Biochemist: The target is a four helix bundle protein from the Microgenomates group.

Target sequence: MAQVKFDIYPRIFDVVVFTIRLTQRISKTEANKVIIAQLLRSVTSMGANAEEADGVSSKKDFIHCFTIVRKEGKESSFWVKLLGELNPALKIDCEKIIKELYEIVAIVSKIISRSREH

Starting minibinder: MKLSKPQYLLRFLLRVVAVVASGEPTEGYGAELRPENPKEFAAELLRFLARERRDEIAEALSQ

Folding the sequences together gives this model.
């Protein structure tokens, strides 16, 4: 993949879509259904808060939105890890998502820290 | 233009549902997960999100 500008917003959007598409391929046992519902809530909340962060005008609101992005990203990673353990055929795709969420959380932590220093 | 928190949520959810319905890959790692019946899956996703986020969506639509 060619070197592109490091923009967190498209990375967040892309991981949300990828995660949602992965849930289609998971068998709908009662355990999987419960986890999928939690995951869909947390991953869309992460994306929606990132969308808001891009649009707000105050530093306080910006930091608050990204704090939620970080929290929801970590929660999403937990649910994806659980789905990968329960659904071994999808474990590699789950690990790709977990790796991307870890990188997103790291970038978001830097964004929050830099915003507080101003 | 500043949107409310529910309006940001609604805009985001509609954008995600549209991309899912298209069946088109996202850039990068998303290319290999092509859903079966992407429009039907997007409709199921929309119904789920409308139920789970009902109050927030209703608030956004009232504005």
């Amino acid at each position: 993949m060619a070197q592109v500008k490091f923009d967190i917003y498209p990375r967040i959007f892309d991981v949300v879509v990828f995660t949602i598409r992965l849930t289609q391929r998971i068998s709908k046992t009662e355990a999987n259904k419960v986890i999928i519902a939690q995951l869909l809530r947390s991953v869309t909340s992460m994306g929606a808060n990132a969308e808001e962060a891009d649009g707000v005008s105050s530093k306080k609101d910006f930091i608050h939105c990204f704090t939620i992005v970080r929290k929801e990203g970590k929660e999403s990673s937990f649910w994806v890890k659980l789905l990968g353990e329960l659904n071994p055929a999808l474990k590699i795709d789950c690990e790709k998502i977990i790796k991307e969420l870890y990188e997103i959380v790291a970038i978001v932590s830097k964004i929050i820290s830099r915003s507080r220093e101003h | 233009m500043k949107l409310s928190k529910p309006q940001y949520l609604l805009r985001f959810l509609l954008r995600v549902v549209a991309v899912v319905a298209s069946g088109e890959p996202t850039e990068g790692y998303g290319a290999e997960l092509r859903p079966e019946n992407p429009k039907e899956f997007a409709a199921e996703l929309l119904r789920f999100l409308a139920r789970e986020r009902r109050d927030e969506i209703a608030e956004a639509l009232s504005q």

All structures here, and all verdicts on whether binding rises, falls or holds, are computed rather than measured.

Would a candidate with F12Q and S22E outcompete the starting design, our initial template?

Structural biologist: No, it is predicted to lose badly. The binder's F12 nestles among target F13, V16, T44, G47, A48 and E51, while glutamine keeps only G47 and A48. Binder Y8 also loses target G55. Position 22 gives up just a glancing contact with target R21, so the missing ring is the likelier cause, though the mutations come together.

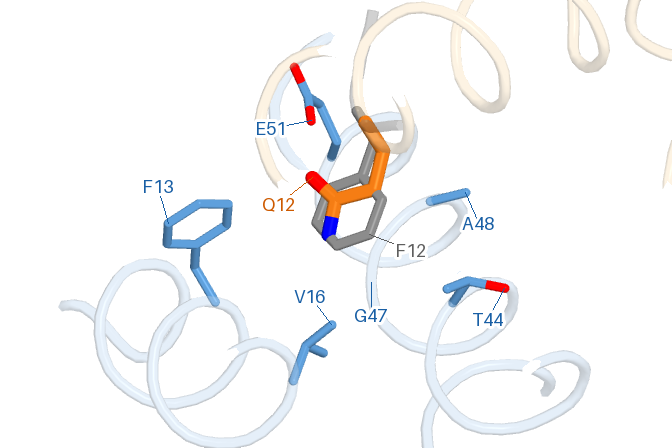
F12Q, with the old side chain gray, the new one orange, and target F13, V16, T44, G47, A48 and E51 blue. Throughout, dashed lines are the polar contacts of just the one model drawn; some don't hold up in repeat predictions, and the text doesn't count them.

Biochemist: With P35N and F48W, is binding tightened or loosened?

Structural biologist: Seemingly neither, as modelled. In the binder's loop, asparagine keeps proline's contact with target R21 and adds hydrogen bonds to its backbone and to Q24. In helix 2, tryptophan covers target A37 and L40 as phenylalanine does. The template stays.

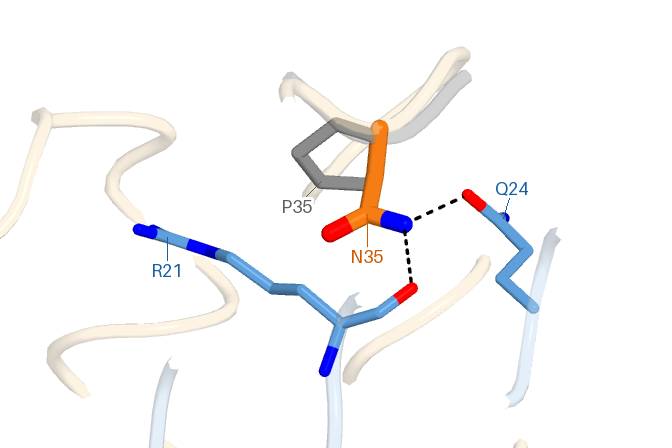
P35N beside target R21 and Q24.

Biochemist: If L45A were the only difference from the template, would binding remain the same?

Structural biologist: No, predicted binding decreases. L45, in helix 2, rests against target I20, which alanine hardly reaches, so a useful hydrophobic contact is probably lost. The binder's hydrogen bonds to target G55 and Q24 also disappear.

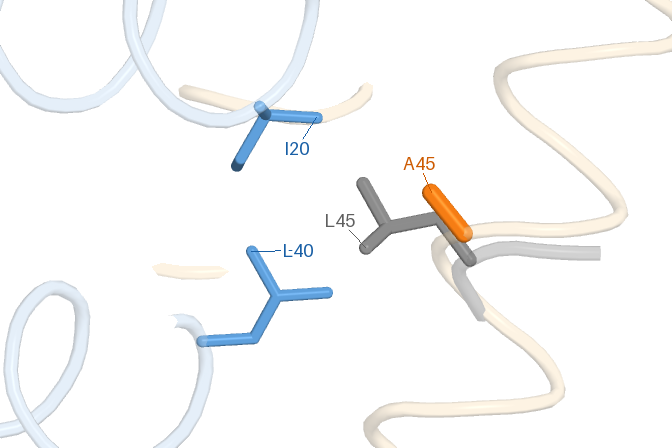
L45A near target I20 and L40.

Biochemist: Assuming a candidate with V20W and L49N were built, would it beat the template?

Structural biologist: Probably not; it is predicted to fall far short. Binder V20 skims target V17, I20 and R21, and binder L49 skims T44. The candidate cannot be placed reliably on the target, so crowding by tryptophan or a weakened binder core are only guesses.

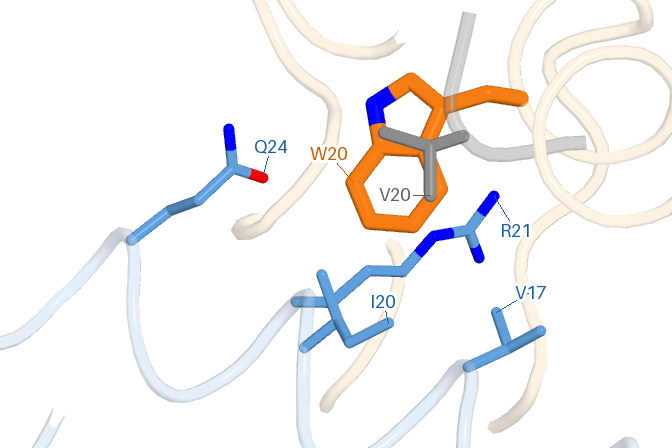
V20W with target V17, I20, R21 and Q24.

Biochemist: Would R53Y outcompete the template for the target?

Structural biologist: Yes, the prediction is that it would. Arginine, in helix 2, hydrogen bonds to target S45. Tyrosine bonds to target T44 and the backbone of R41 and S45. Its stiffer ring may seat better, and removing a positive charge near target R41 may help. R53Y joins the template.

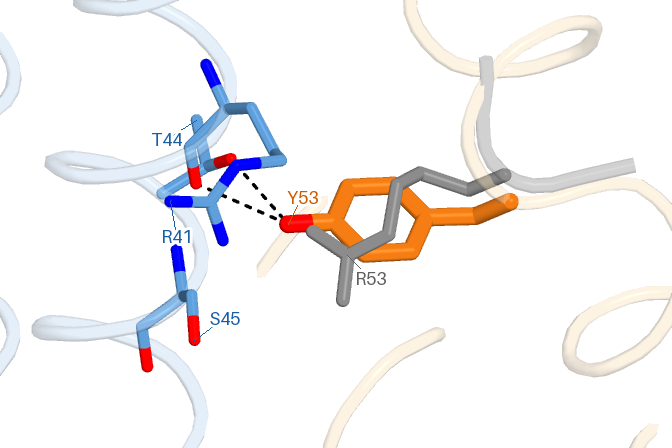
R53Y against target R41, T44 and S45.

Biochemist: Do L13Y and E52F tighten or loosen binding?

Structural biologist: They loosen it greatly, by the look of the model. Binder L13 lies against target T44, and binder E52 against target R41, but neither aromatic replacement holds a contact. Excess bulk or losing an acid beside arginine could be responsible; this pair cannot tell us which.

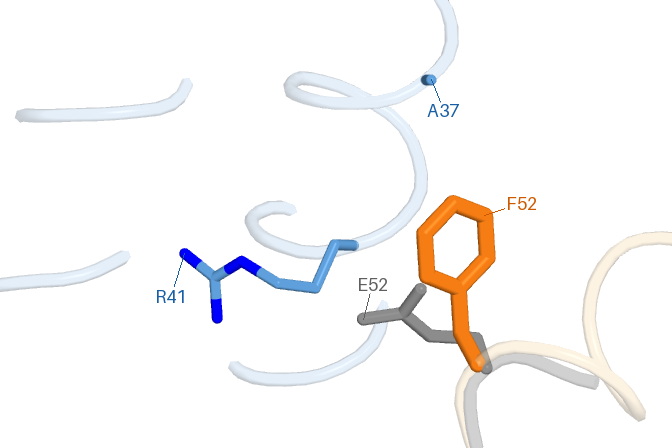
The binder's E52F near target A37 and R41.

Biochemist: With K2H alone, would binding remain the same?

Structural biologist: Yes, it is expected to stay about level. Lysine, near the binder's N terminus, hydrogen bonds to target S57, while histidine finds no lasting partner. That bond seems to contribute little. The template keeps lysine.

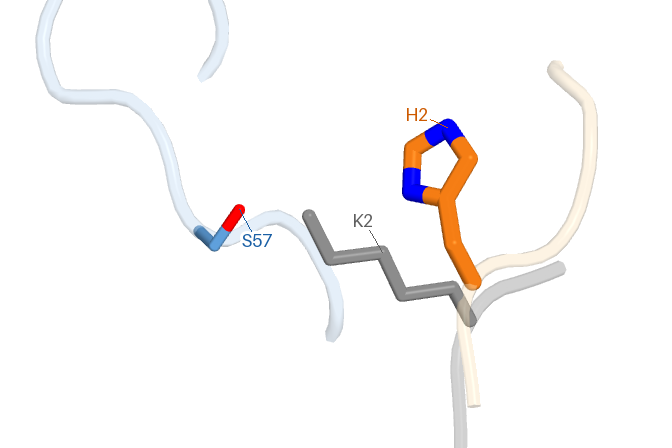
K2H beside target S57.

Biochemist: If built, would a candidate with E27S and L33F beat the template?

Structural biologist: Probably not; they are predicted to be even. Both sit in the binder's loop. Serine hydrogen bonds to target D14, which glutamate only brushes. Phenylalanine keeps leucine's contacts with target F18 and R25 but drops R21 and L22. The effects may cancel or both be small, and neither mutation is kept.

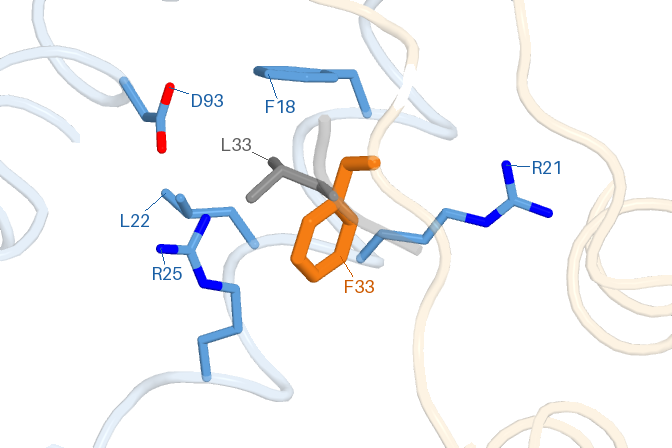
L33F among target F18, R21, L22, R25 and D93.

Biochemist: Would E27D with L49K outcompete the template?

Structural biologist: No, it loses heavily in the prediction. Either acid at position 27 merely grazes target D14. Lysine turns leucine's slight contact with target T44 into packing and a hydrogen bond, but binder Y53 loses its bonds to target R41, T44 and S45. Lysine may be displacing the tyrosine, although its effect isn't isolated.

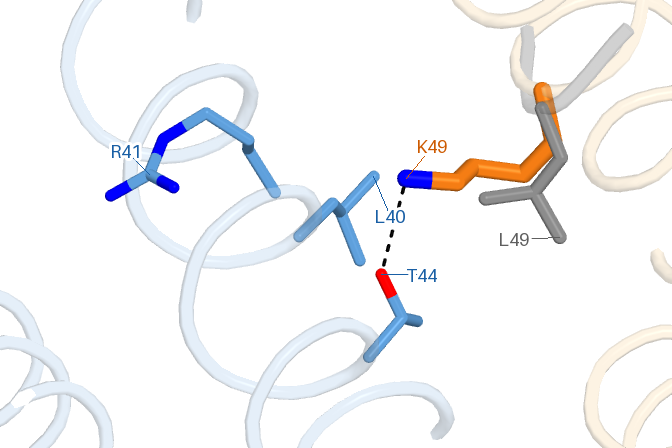
L49K near target L40, R41 and T44.

Biochemist: With Y8K, is binding tightened or loosened?

Structural biologist: Seemingly neither, as computed. Y8, in helix 1, lies across target E51, E52 and G55 and hydrogen bonds to the G55 backbone. Lysine touches only E52, bonding to its backbone, and some contacts elsewhere lapse. A positive charge may compensate on this acidic patch. Tyrosine stays in the template.

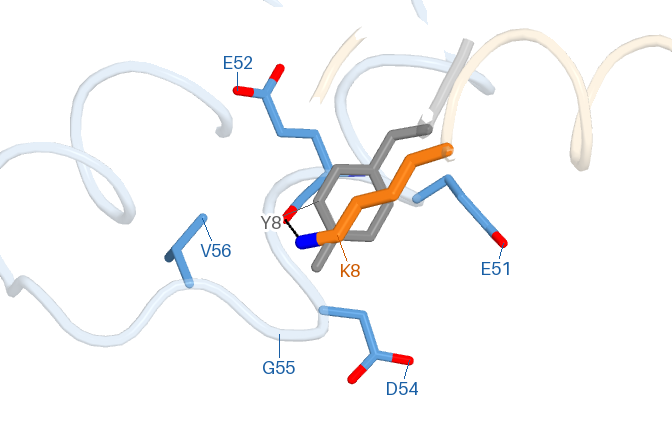
Y8K with target E51, E52, D54, G55 and V56.

Biochemist: If V16F and F48M were the only differences, would binding hold?

Structural biologist: No, a large decrease is predicted. In the template, V16 meets target F13, and F48 meets target A37 and L40. The candidate has no trustworthy bound arrangement, so contacts cannot explain the drop. Phenylalanine might overfill valine's space, but either mutation could contribute.

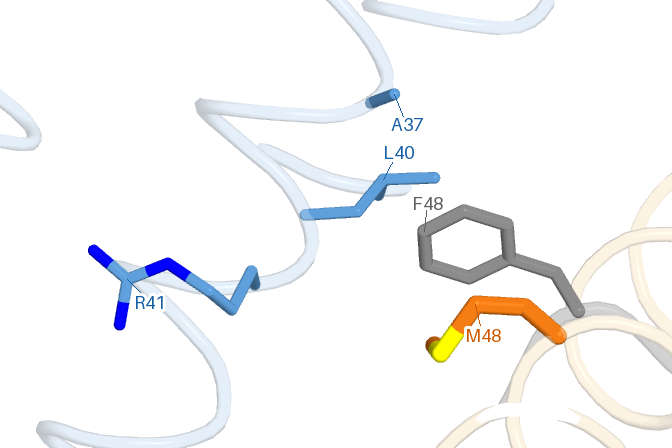
F48M laid onto the template's pose, beside target A37, L40 and R41.

Biochemist: Assuming Y29F and P35D were built together, would they beat the template?

Structural biologist: Probably not; the models put them even. Tyrosine contacts target D14, F18 and E100, while phenylalanine trades D14 for V15, K96 and I97. Aspartate keeps proline's contact with target R21 and adds a salt bridge, whose benefit may be offset by shedding water. Neither is carried forward.

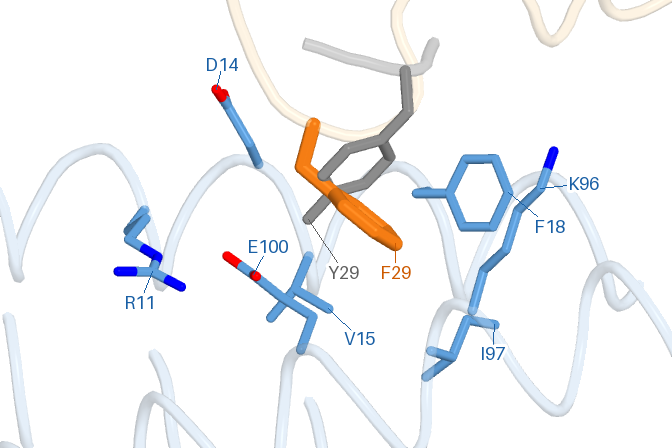
Y29F among target R11, D14, V15, F18, K96, I97 and E100.

Biochemist: Would a candidate with G28R and R34I outcompete the template?

Structural biologist: Yes, plausibly, going by the prediction. Neither original loop residue holds a target contact. Now binder R28 lies against target R11 and D14, with a backbone hydrogen bond to D14, whose negative charge may temper repulsion from R11. Binder I34 leans on target R21, perhaps using its hydrocarbon stem. The credit can't be divided, and both enter the template.

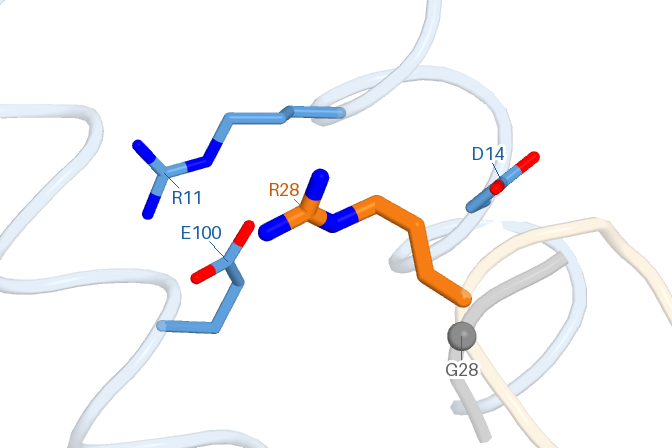
G28R near target R11, D14 and E100.

Biochemist: With F12S and Y29I, is binding tightened or loosened?

Structural biologist: Loosened sharply, by the look of the prediction. Of the broad target patch beneath F12, serine retains only A48 and E51. Isoleucine keeps target F18 but loses tyrosine's contacts with D14 and V15. Both candidates that make position 12 polar fare badly, suggesting the ring matters, though each carries another mutation.

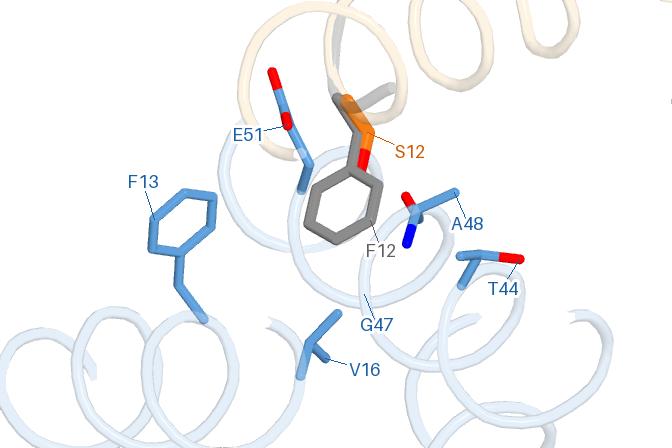
F12S over target F13, V16, T44, G47, A48 and E51.

Biochemist: Would binding remain the same with only L13K?

Structural biologist: No, computed binding falls steeply. Lysine touches target T44 just as leucine does, but along helix 1, binder Y8 loses target G55 and binder R11 loses its salt bridge to target E51. A partly buried charge may unseat the helix. Together with the L13Y candidate, this suggests a site suited to a moderately sized, nonpolar side chain.

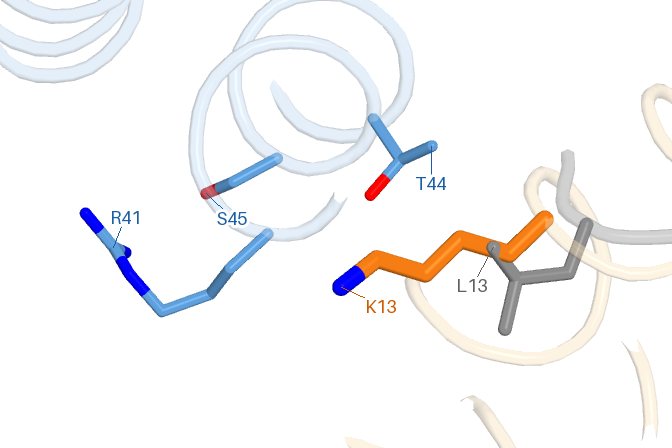
L13K beside target R41, T44 and S45.

Biochemist: Assuming R15K were built, would it beat the template?

Structural biologist: Probably not; they are expected to tie. From helix 1, either side chain rests on target F13 and forms a salt bridge with E51, so a long, positively charged residue seems sufficient. Arginine stays.

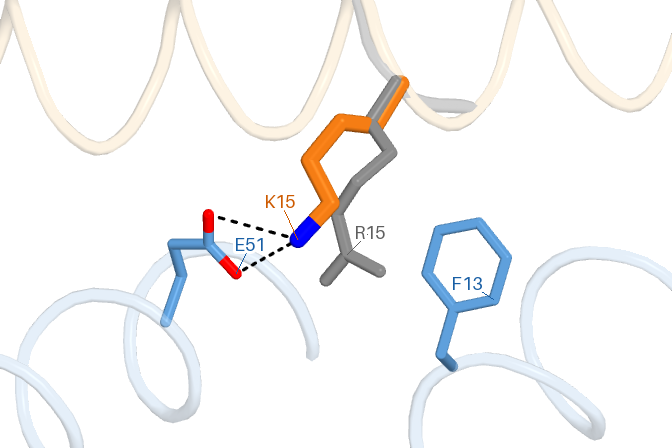
R15K with target F13 and E51.

Biochemist: Which design is best overall?

Structural biologist: The one carrying G28R, R34I and R53Y. It is predicted to bind far better than the start, with a confidently modelled interface.

Final sequence: MKLSKPQYLLRFLLRVVAVVASGEPTERYGAELIPENPKEFAAELLRFLAREYRDEIAEALSQ

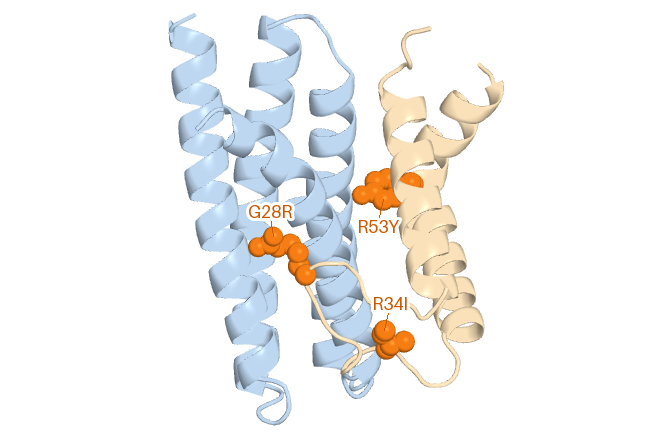
The final complex, with the target pale blue, the binder pale orange, and the G28R, R34I and R53Y side chains as orange spheres.

Biochemist: So what does this target want from a binder?

Structural biologist: The predictions favor a hydrophobic center: an aromatic ring at binder position 12 over target F13, V16, G47 and A48, leucine at 13 against target T44, and leucine at 45 reaching target I20. Around it, they favor tyrosine at 53 hydrogen bonding near target T44, a positive side chain at 15 for target E51, and the loop pairing of arginine at 28 and isoleucine at 34 against target D14 and R21. Aromatic swaps at binder positions 29 and 48 appear tolerated.

They argue against shortening binder L45 or putting lysine at 13. Less certainly, because the mutations come in pairs, they disfavor polar residues at 12 and 49 and bulky rings at 13, 16 and 20. Extra hydrogen bonds or salt bridges at the edge do not reliably improve predicted binding.